# A miniprotein binder for a nucleotidyltransferase surface

The site posed a problem of mixed chemistry. Nonpolar side chains on a target helix lay close to acidic groups, while nearby loops offered backbone for hydrogen bonding. A binder had to cover the greasy surface while giving partners to the polar groups it shielded from water. The target was a nucleotidyltransferase domain-containing protein from a Rhodospirillaceae bacterium, and the binder was a 68-residue miniprotein. All structures and effects on binding described here were a model's predictions, presumably reasonable but never measured.

Target sequence: MSIGELTRLDTVVQVLRAHEAALQRDGVRHVDVFGSLARGSADVRSDVDLCVELDPAARAKGFAQVGQIEDLRAQLRAIVGAPVDLVVAPVSKPDLRRHIDEDAVRAF

Starting binder: PLYFLARNPEEAFEAFLRFLVEQGQFRDLASLRRQAARLGGRSLARVRRAAERYARNPERYDGYARFQ

Modelled complex:
């Protein structure tokens, strides 16, 4: 039994950090957790809101980029063990950028 | 399932193509439709899933970089 209950946020951050090398090999430079989980208001069934920054050189183009992002979402889903709501930086929508900037917890 | 921008998968797909043109990913919708018509298998499935996500919550869909 863990001493002091790990929050869901702590668990998600730890598992993301544990996969940092693999994600970086796939072109992921950074991963932030945001939204209700980062604010401490998520329940066990909430989607995990993630914002990722891709290495520009690794970023695909056209329909290949659509596939790249869908594959990454599935990979992150497998890593965190819950549905992932994925945003890829740079974030152009002002309200979304503000929410991420206010809430974000850098996993790596 | 009900979509915010679309009633069925075909409408969701079309809405997503229009979004991609608006994002500057492609020059025009006619060219994009021709490219989309060549999609099959896993490539088509991935674009259909993205389109479905877009149609359900267009305000959260961001991060497609402009090309050219």

In the starting design, the first lead, three binder helices gathered around the target's Phe63 and Val66. The third also faced the target's Glu70 and Asp71, and the tail that followed it reached the target's Ser92 and Lys93.

## The third helix and the tail

The first variant changed Ser43 to Leu, Arg46 to Lys and Phe67 to Leu. Predicted binding was stronger, and it became the current lead. Ser43 had made no lasting contact, whereas leucine rested against the target's Phe63 and Ala64, plausibly burying more nonpolar surface. Lys46 kept the salt bridge to the target's Asp71 and added packing on Glu70, but gave up a hydrogen bond to the Gly67 backbone. In the tail, Leu67 only grazed the target's Gln65, and the binder's Arg42 lost its own bridge to Asp71. No single mutation could be credited.

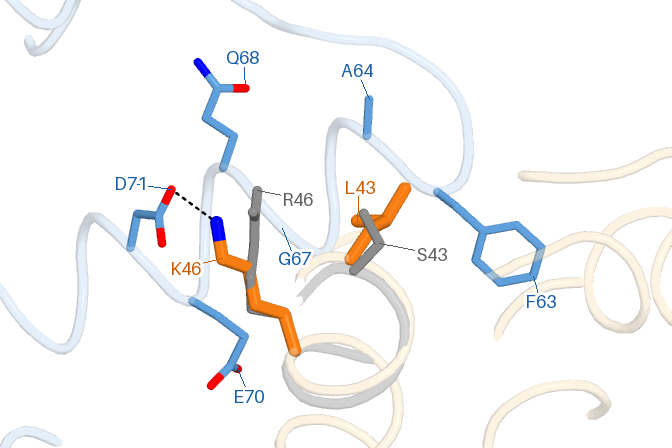
Arg46 to Lys and Ser43 to Leu beside the target's Phe63, Ala64 and Asp71, with old side chains gray, new ones orange and target residues blue. In every panel, a dashed line is a polar contact in that particular model; some don't hold up in repeat predictions, and the text doesn't count them.

Mutating Arg66 to Trp and Leu67 to Thr left computed binding essentially unchanged, and the current lead stood. Tryptophan lay against the target's Gln65 and Val66, where arginine had found no regular partner, while threonine lost leucine's faint touch on Gln65. Extra contact in the tail thus brought no net predicted gain.

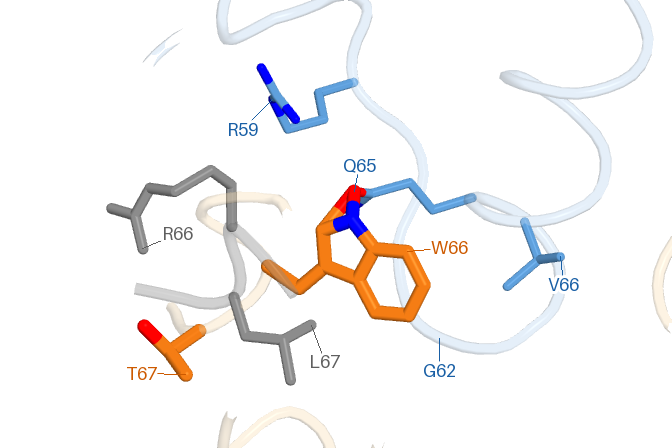
Arg66 to Trp and Leu67 to Thr near the target's Gln65 and Val66, with the old binder laid onto the new pose.

The combination of Phe16 to Ile, Ala50 to Trp and Tyr64 to Phe was predicted to impair binding severely. No reliable bound structure emerged, so only the old contacts offered clues. The binder's Phe16, in the first helix, and Tyr64, in the tail, had both leaned on the target's Val66, with Tyr64 also touching Ile69. Ala50 had sat against the target's Glu70, where an indole ring may have found no room.

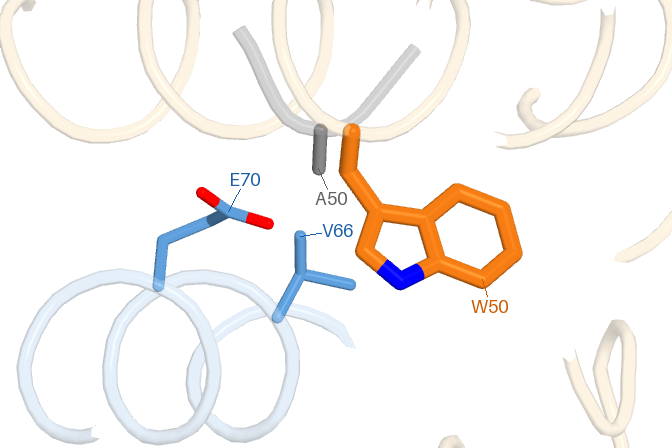
Ala50 to Trp beside the target's Val66 and Glu70.

Computed binding also went down sharply with Gln25 to His, Ala50 to Leu and Pro58 to Trp, and the complex could not be modelled with confidence. Gln25, in a binder loop, had hydrogen-bonded to the backbone of the target's Gly62, and Pro58 had made a backbone hydrogen bond to the target's Lys93. Enlarging Ala50 was common to both variants, suggesting a tight fit against Glu70, although losing proline's rigidity could also have mattered.

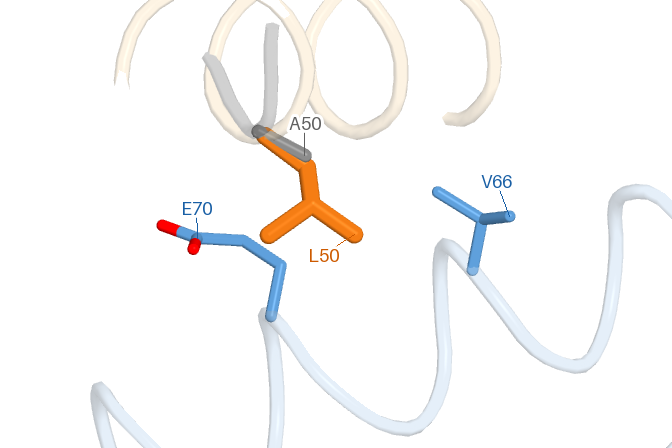
Ala50 to Leu next to the target's Val66 and Glu70.

## The polar contacts

With Leu39 to Ser, Arg49 to Asn and Asp62 to Asn, predicted binding was much weaker. Ser39, in a binder loop, still touched the target's Phe63, and Asn49 lost only a marginal contact with Glu70. The larger change came in the tail, where Asp62 had hydrogen-bonded to the target's Ser92 and to the backbone of both Ser92 and Lys93. Asn62 made none of these bonds and lay against the target's Val87 and Leu96. A carboxylate accepts hydrogen bonds through both oxygens, so it probably suited this loop better than an amide did.

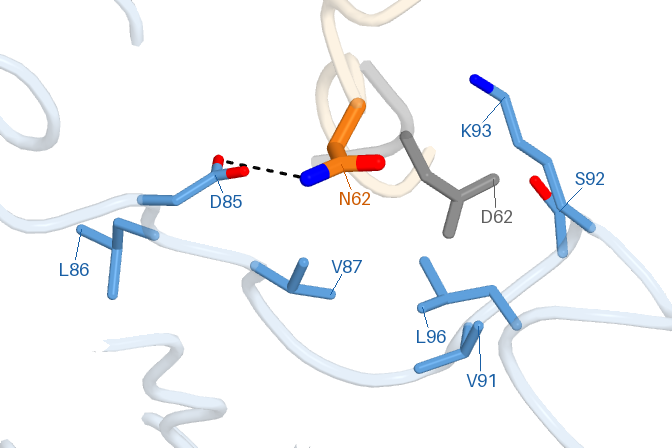
Asp62 to Asn among the target's Val87, Ser92, Lys93 and Leu96.

A variant pairing Gln25 to Ser with Lys46 to His showed a steep fall in computed binding. The shorter serine no longer reached the backbone of the target's Gly62. Histidine, mostly uncharged at neutral pH, replaced the salt bridge to the target's Asp71 with a hydrogen bond, and the binder's Leu43 lost contact with the target's Ala64. The binder's Arg42 regained its bridge to Asp71, which evidently did not compensate.

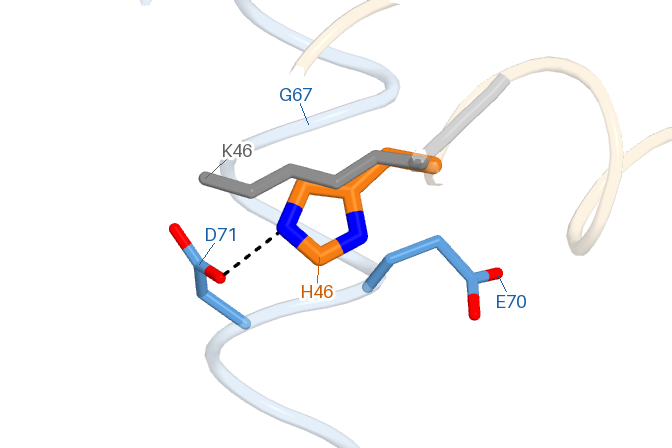
Lys46 to His facing the target's Gly67, Glu70 and Asp71.

## Around the target's Phe63 and Val66

On its own, Leu43 to Phe made predicted binding far weaker. The ring kept leucine's contacts with the target's Phe63 and Ala64 and extended to Gly67, which the binder's Lys46 ceased to touch. The rigid aromatic group may have crowded its neighbor: reaching more of the target did not mean fitting it better.

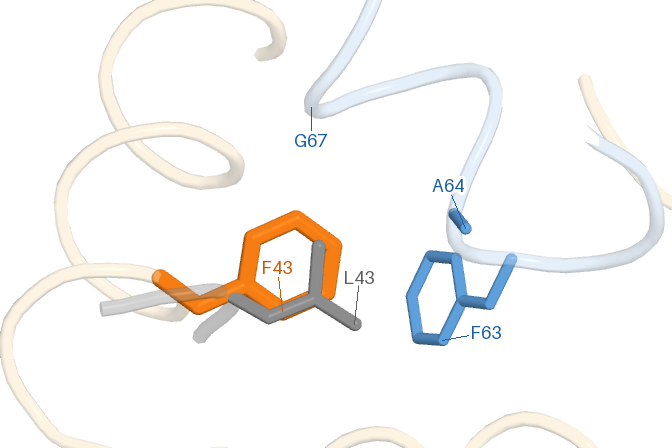
Leu43 to Phe against the target's Phe63, Ala64 and Gly67.

Leu43 to His, also alone, was predicted to impair binding greatly. Histidine held neither of leucine's contacts with the target's Phe63 and Ala64. A flat, polar ring was presumably a poor match for this small nonpolar patch.

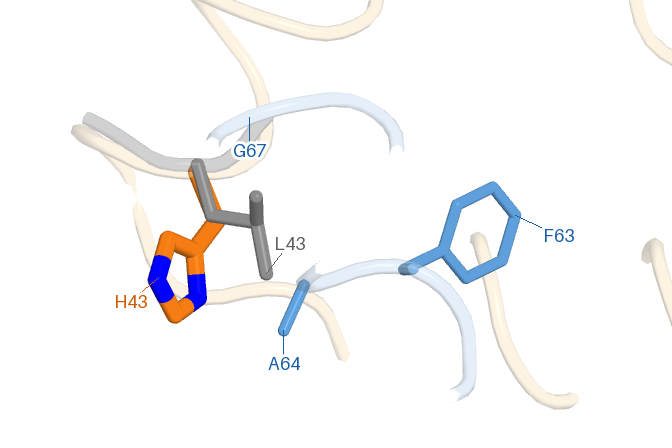
Leu43 to His near the target's Phe63, Ala64 and Gly67.

When Phe16 to Arg accompanied Asp62 to Gln, computed binding dropped heavily and no trustworthy pose was found. The first mutation put a charge where a ring had covered the target's Val66. The second removed the carboxylate that had engaged the target's Ser92 and Lys93. Either could have been responsible.

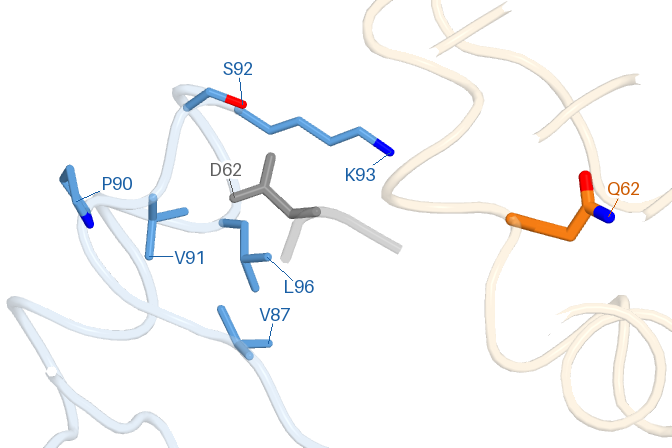
Asp62 to Gln near the target's Val91, Ser92 and Lys93, with the variant laid onto the earlier design's pose.

Two mutations in the second helix, Leu32 to Ala and Gln35 to Leu, were predicted to improve binding, and this variant became the current lead. Ala32 scarcely reached the target's Phe63, while Leu35 kept glutamine's contact with that ring using a wholly nonpolar side chain. The binder's Leu20 now met the target's Phe63 and Val66, and its Gln25 settled against Gly62, though its Leu43 left Ala64. The pair seemed to let the pocket repack around Phe63, but their separate effects were unknown.

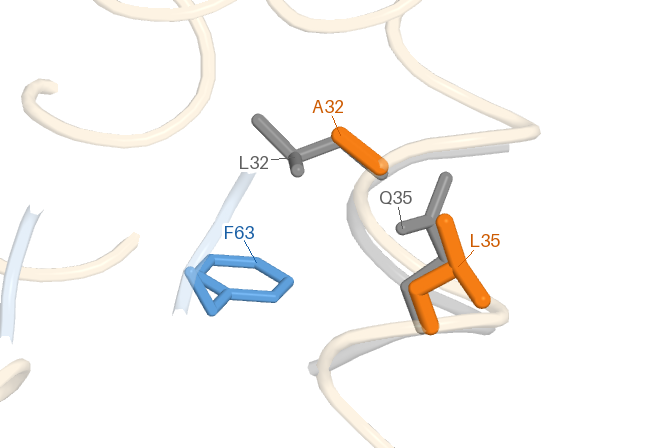
Gln35 to Leu and Leu32 to Ala around the target's Phe63.

Predicted binding was weaker for a variant carrying Gln25 to Arg, Phe26 to Trp and Leu35 to Lys. Arginine, like serine before it, lost the hydrogen bond to the target's Gly62. Trp26 kept phenylalanine's contacts with the target's Gly62 and Phe63, and Lys35 still touched Phe63, though it brought a charge to a nonpolar pocket. The binder's Gly63 also lost its backbone hydrogen bond to the target's Arg59. The missing bonds and the added charge were all plausible costs.

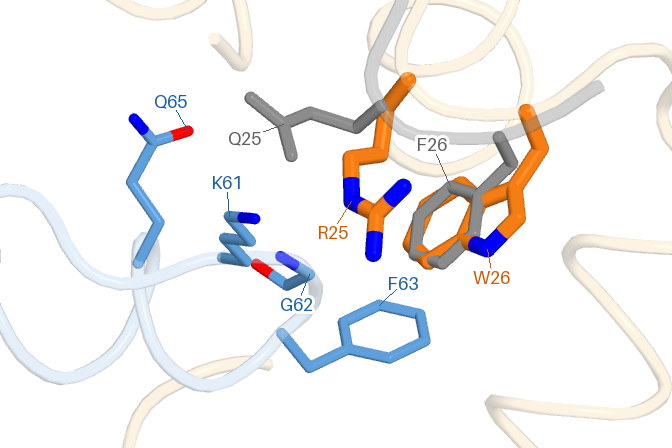
Phe26 to Trp and Gln25 to Arg beside the target's Gly62, Phe63 and Gln65.

## The tail and the target's loops

Computed binding went up with the single mutation Tyr61 to Val, which was carried forward in the current lead. Tyrosine had hydrogen-bonded to the target's Glu70 in the starting design, but by this stage it retained only a backbone hydrogen bond to the target's Lys93. Valine kept that bond, so the contacts did not explain the gain. Its branched side chain may have steadied the tail's conformation.

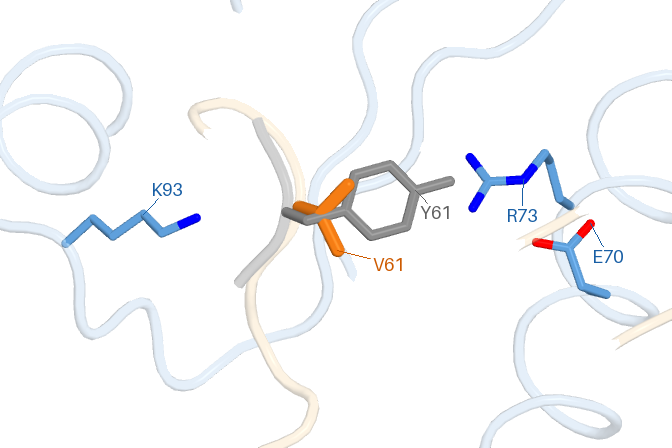
Tyr61 to Val near the target's Glu70, Arg73 and Lys93.

Changing Lys46 to Arg and Asp62 to Arg left predicted binding much weaker. Arg46 preserved the salt bridge to the target's Asp71. Arg62 formed a new one with the target's Asp85 but abandoned Ser92 and Lys93, and the binder's Pro58 and Val61 lost their backbone bonds to Lys93 too. Since Arg46 had been present in the starting design, the release of the target's loop seemed the likelier cause.

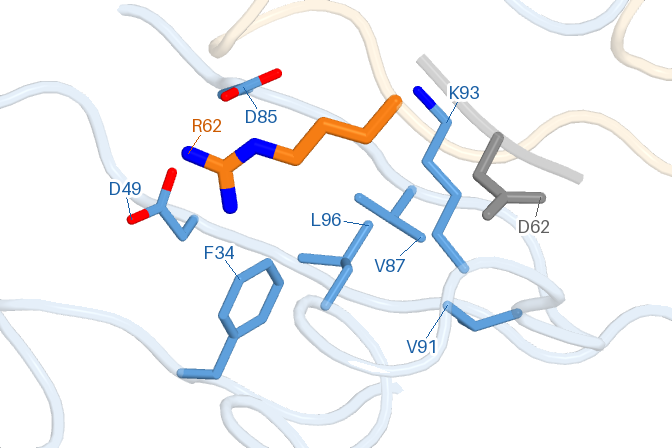
Asp62 to Arg among the target's Asp85, Val91, Lys93 and Leu96.

Ala50 to Lys together with Leu67 to Glu was predicted to impair binding badly, leaving no dependable model of the complex. Leu67 had by then come to rest on the target's Pro56 and Arg59, packing that glutamate might not sustain. Lysine could in principle have paired with the target's Glu70, yet this outcome matched those with tryptophan and leucine at position 50, again suggesting limited space.

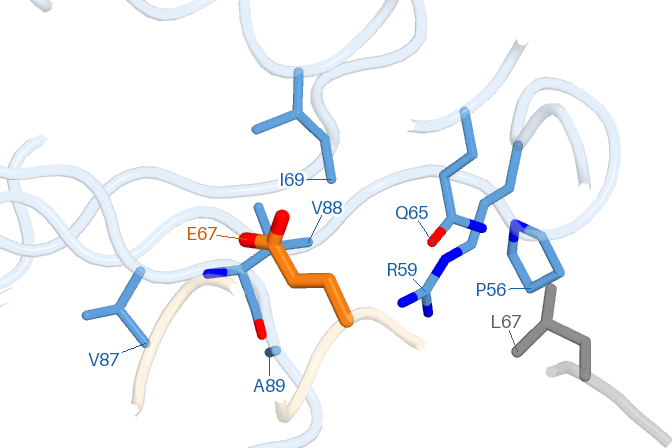
Leu67 to Glu near the target's Pro56 and Arg59, with the variant laid onto the earlier design's pose.

## The start of the third helix

Computed binding went down with Gly41 to Pro, Leu43 to Glu and Ala65 to Pro. Binder position 41 stayed clear of the target, and Pro65 lay against the target's Arg59 and Pro90, where alanine had only brushed Arg59. Glu43 lost leucine's contact with the target's Phe63, as might be expected of a charged group at a nonpolar patch. The prolines may also have strained the binder's loops.

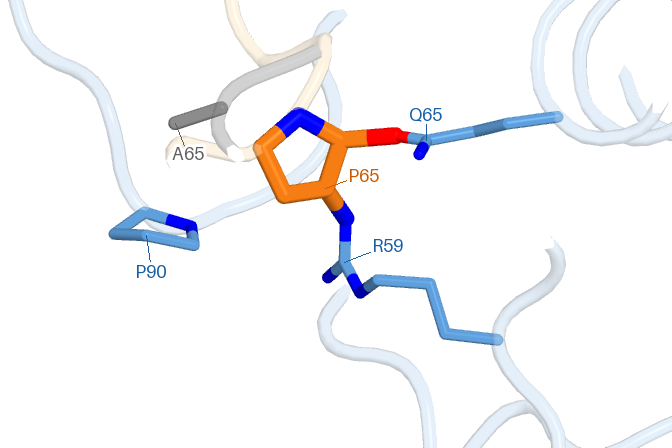
Ala65 to Pro beside the target's Arg59, Gln65 and Pro90.

Predicted binding was weaker with Leu43 to Tyr alone. Tyrosine lay on the target's Ala64 and Gly67 and gave up Phe63. Taken with phenylalanine and histidine, this suggested that rings fitted the position less well than leucine's branched aliphatic chain.

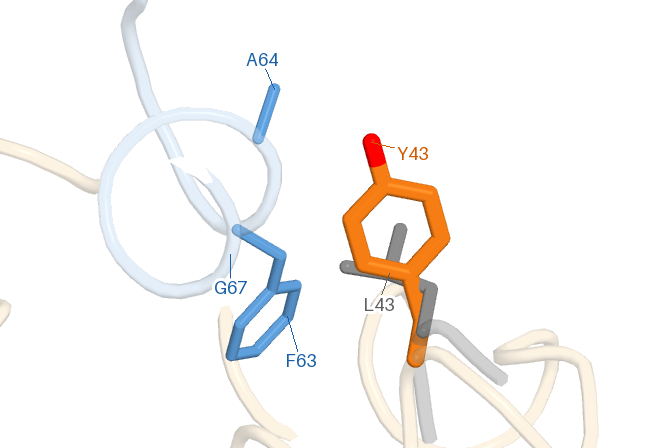
Leu43 to Tyr beside the target's Phe63, Ala64 and Gly67.

## The interface as a whole

The best design was the Tyr61 to Val variant, which also carried Leu32 to Ala, Gln35 to Leu, Ser43 to Leu, Arg46 to Lys and Phe67 to Leu. Its predicted binding was far stronger than that of the starting design, and its interface was modelled with confidence.

Final binder: PLYFLARNPEEAFEAFLRFLVEQGQFRDLASARRLAARLGGRLLAKVRRAAERYARNPERVDGYARLQ

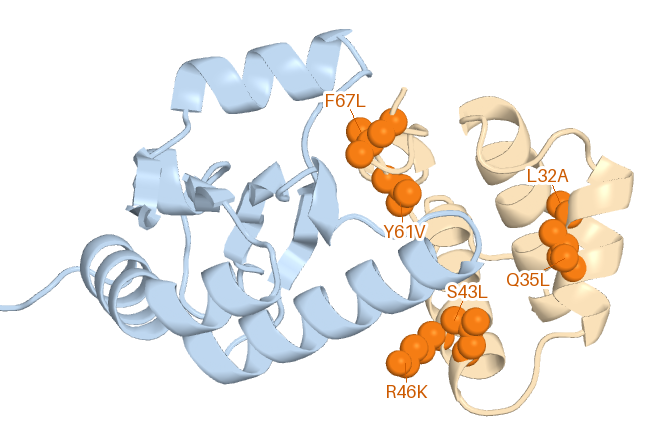
The whole final complex, with the target pale blue, the binder pale orange and side chains that differ from the start as orange spheres.

The predictions favored a nonpolar pocket around the target's Phe63 and Val66, built from the binder's Phe16, Leu17, Leu20, Phe26, Leu35, Ala36, Leu39, Leu43, Val47 and Tyr64. Charged replacements in this pocket appeared only in variants with weaker predicted binding. The clearest evidence came from binder position 43, where leucine outperformed all three rings tested alone.

Around that pocket, the favored designs paired the binder's Lys46, Arg53 and Arg60 with the target's Asp71, Glu70 and Asp49/Asp85, respectively. They kept the binder's Gln25 bonded to the target's Gly62 backbone, and its Asp62 bonded to the target's Ser92 and Lys93. Beside Asp62, valine was preferred to tyrosine at binder position 61. The predictions argued against enlarging the binder's Ala50 or replacing its Asp62 or Gln25, although these positions were only ever mutated in company with others.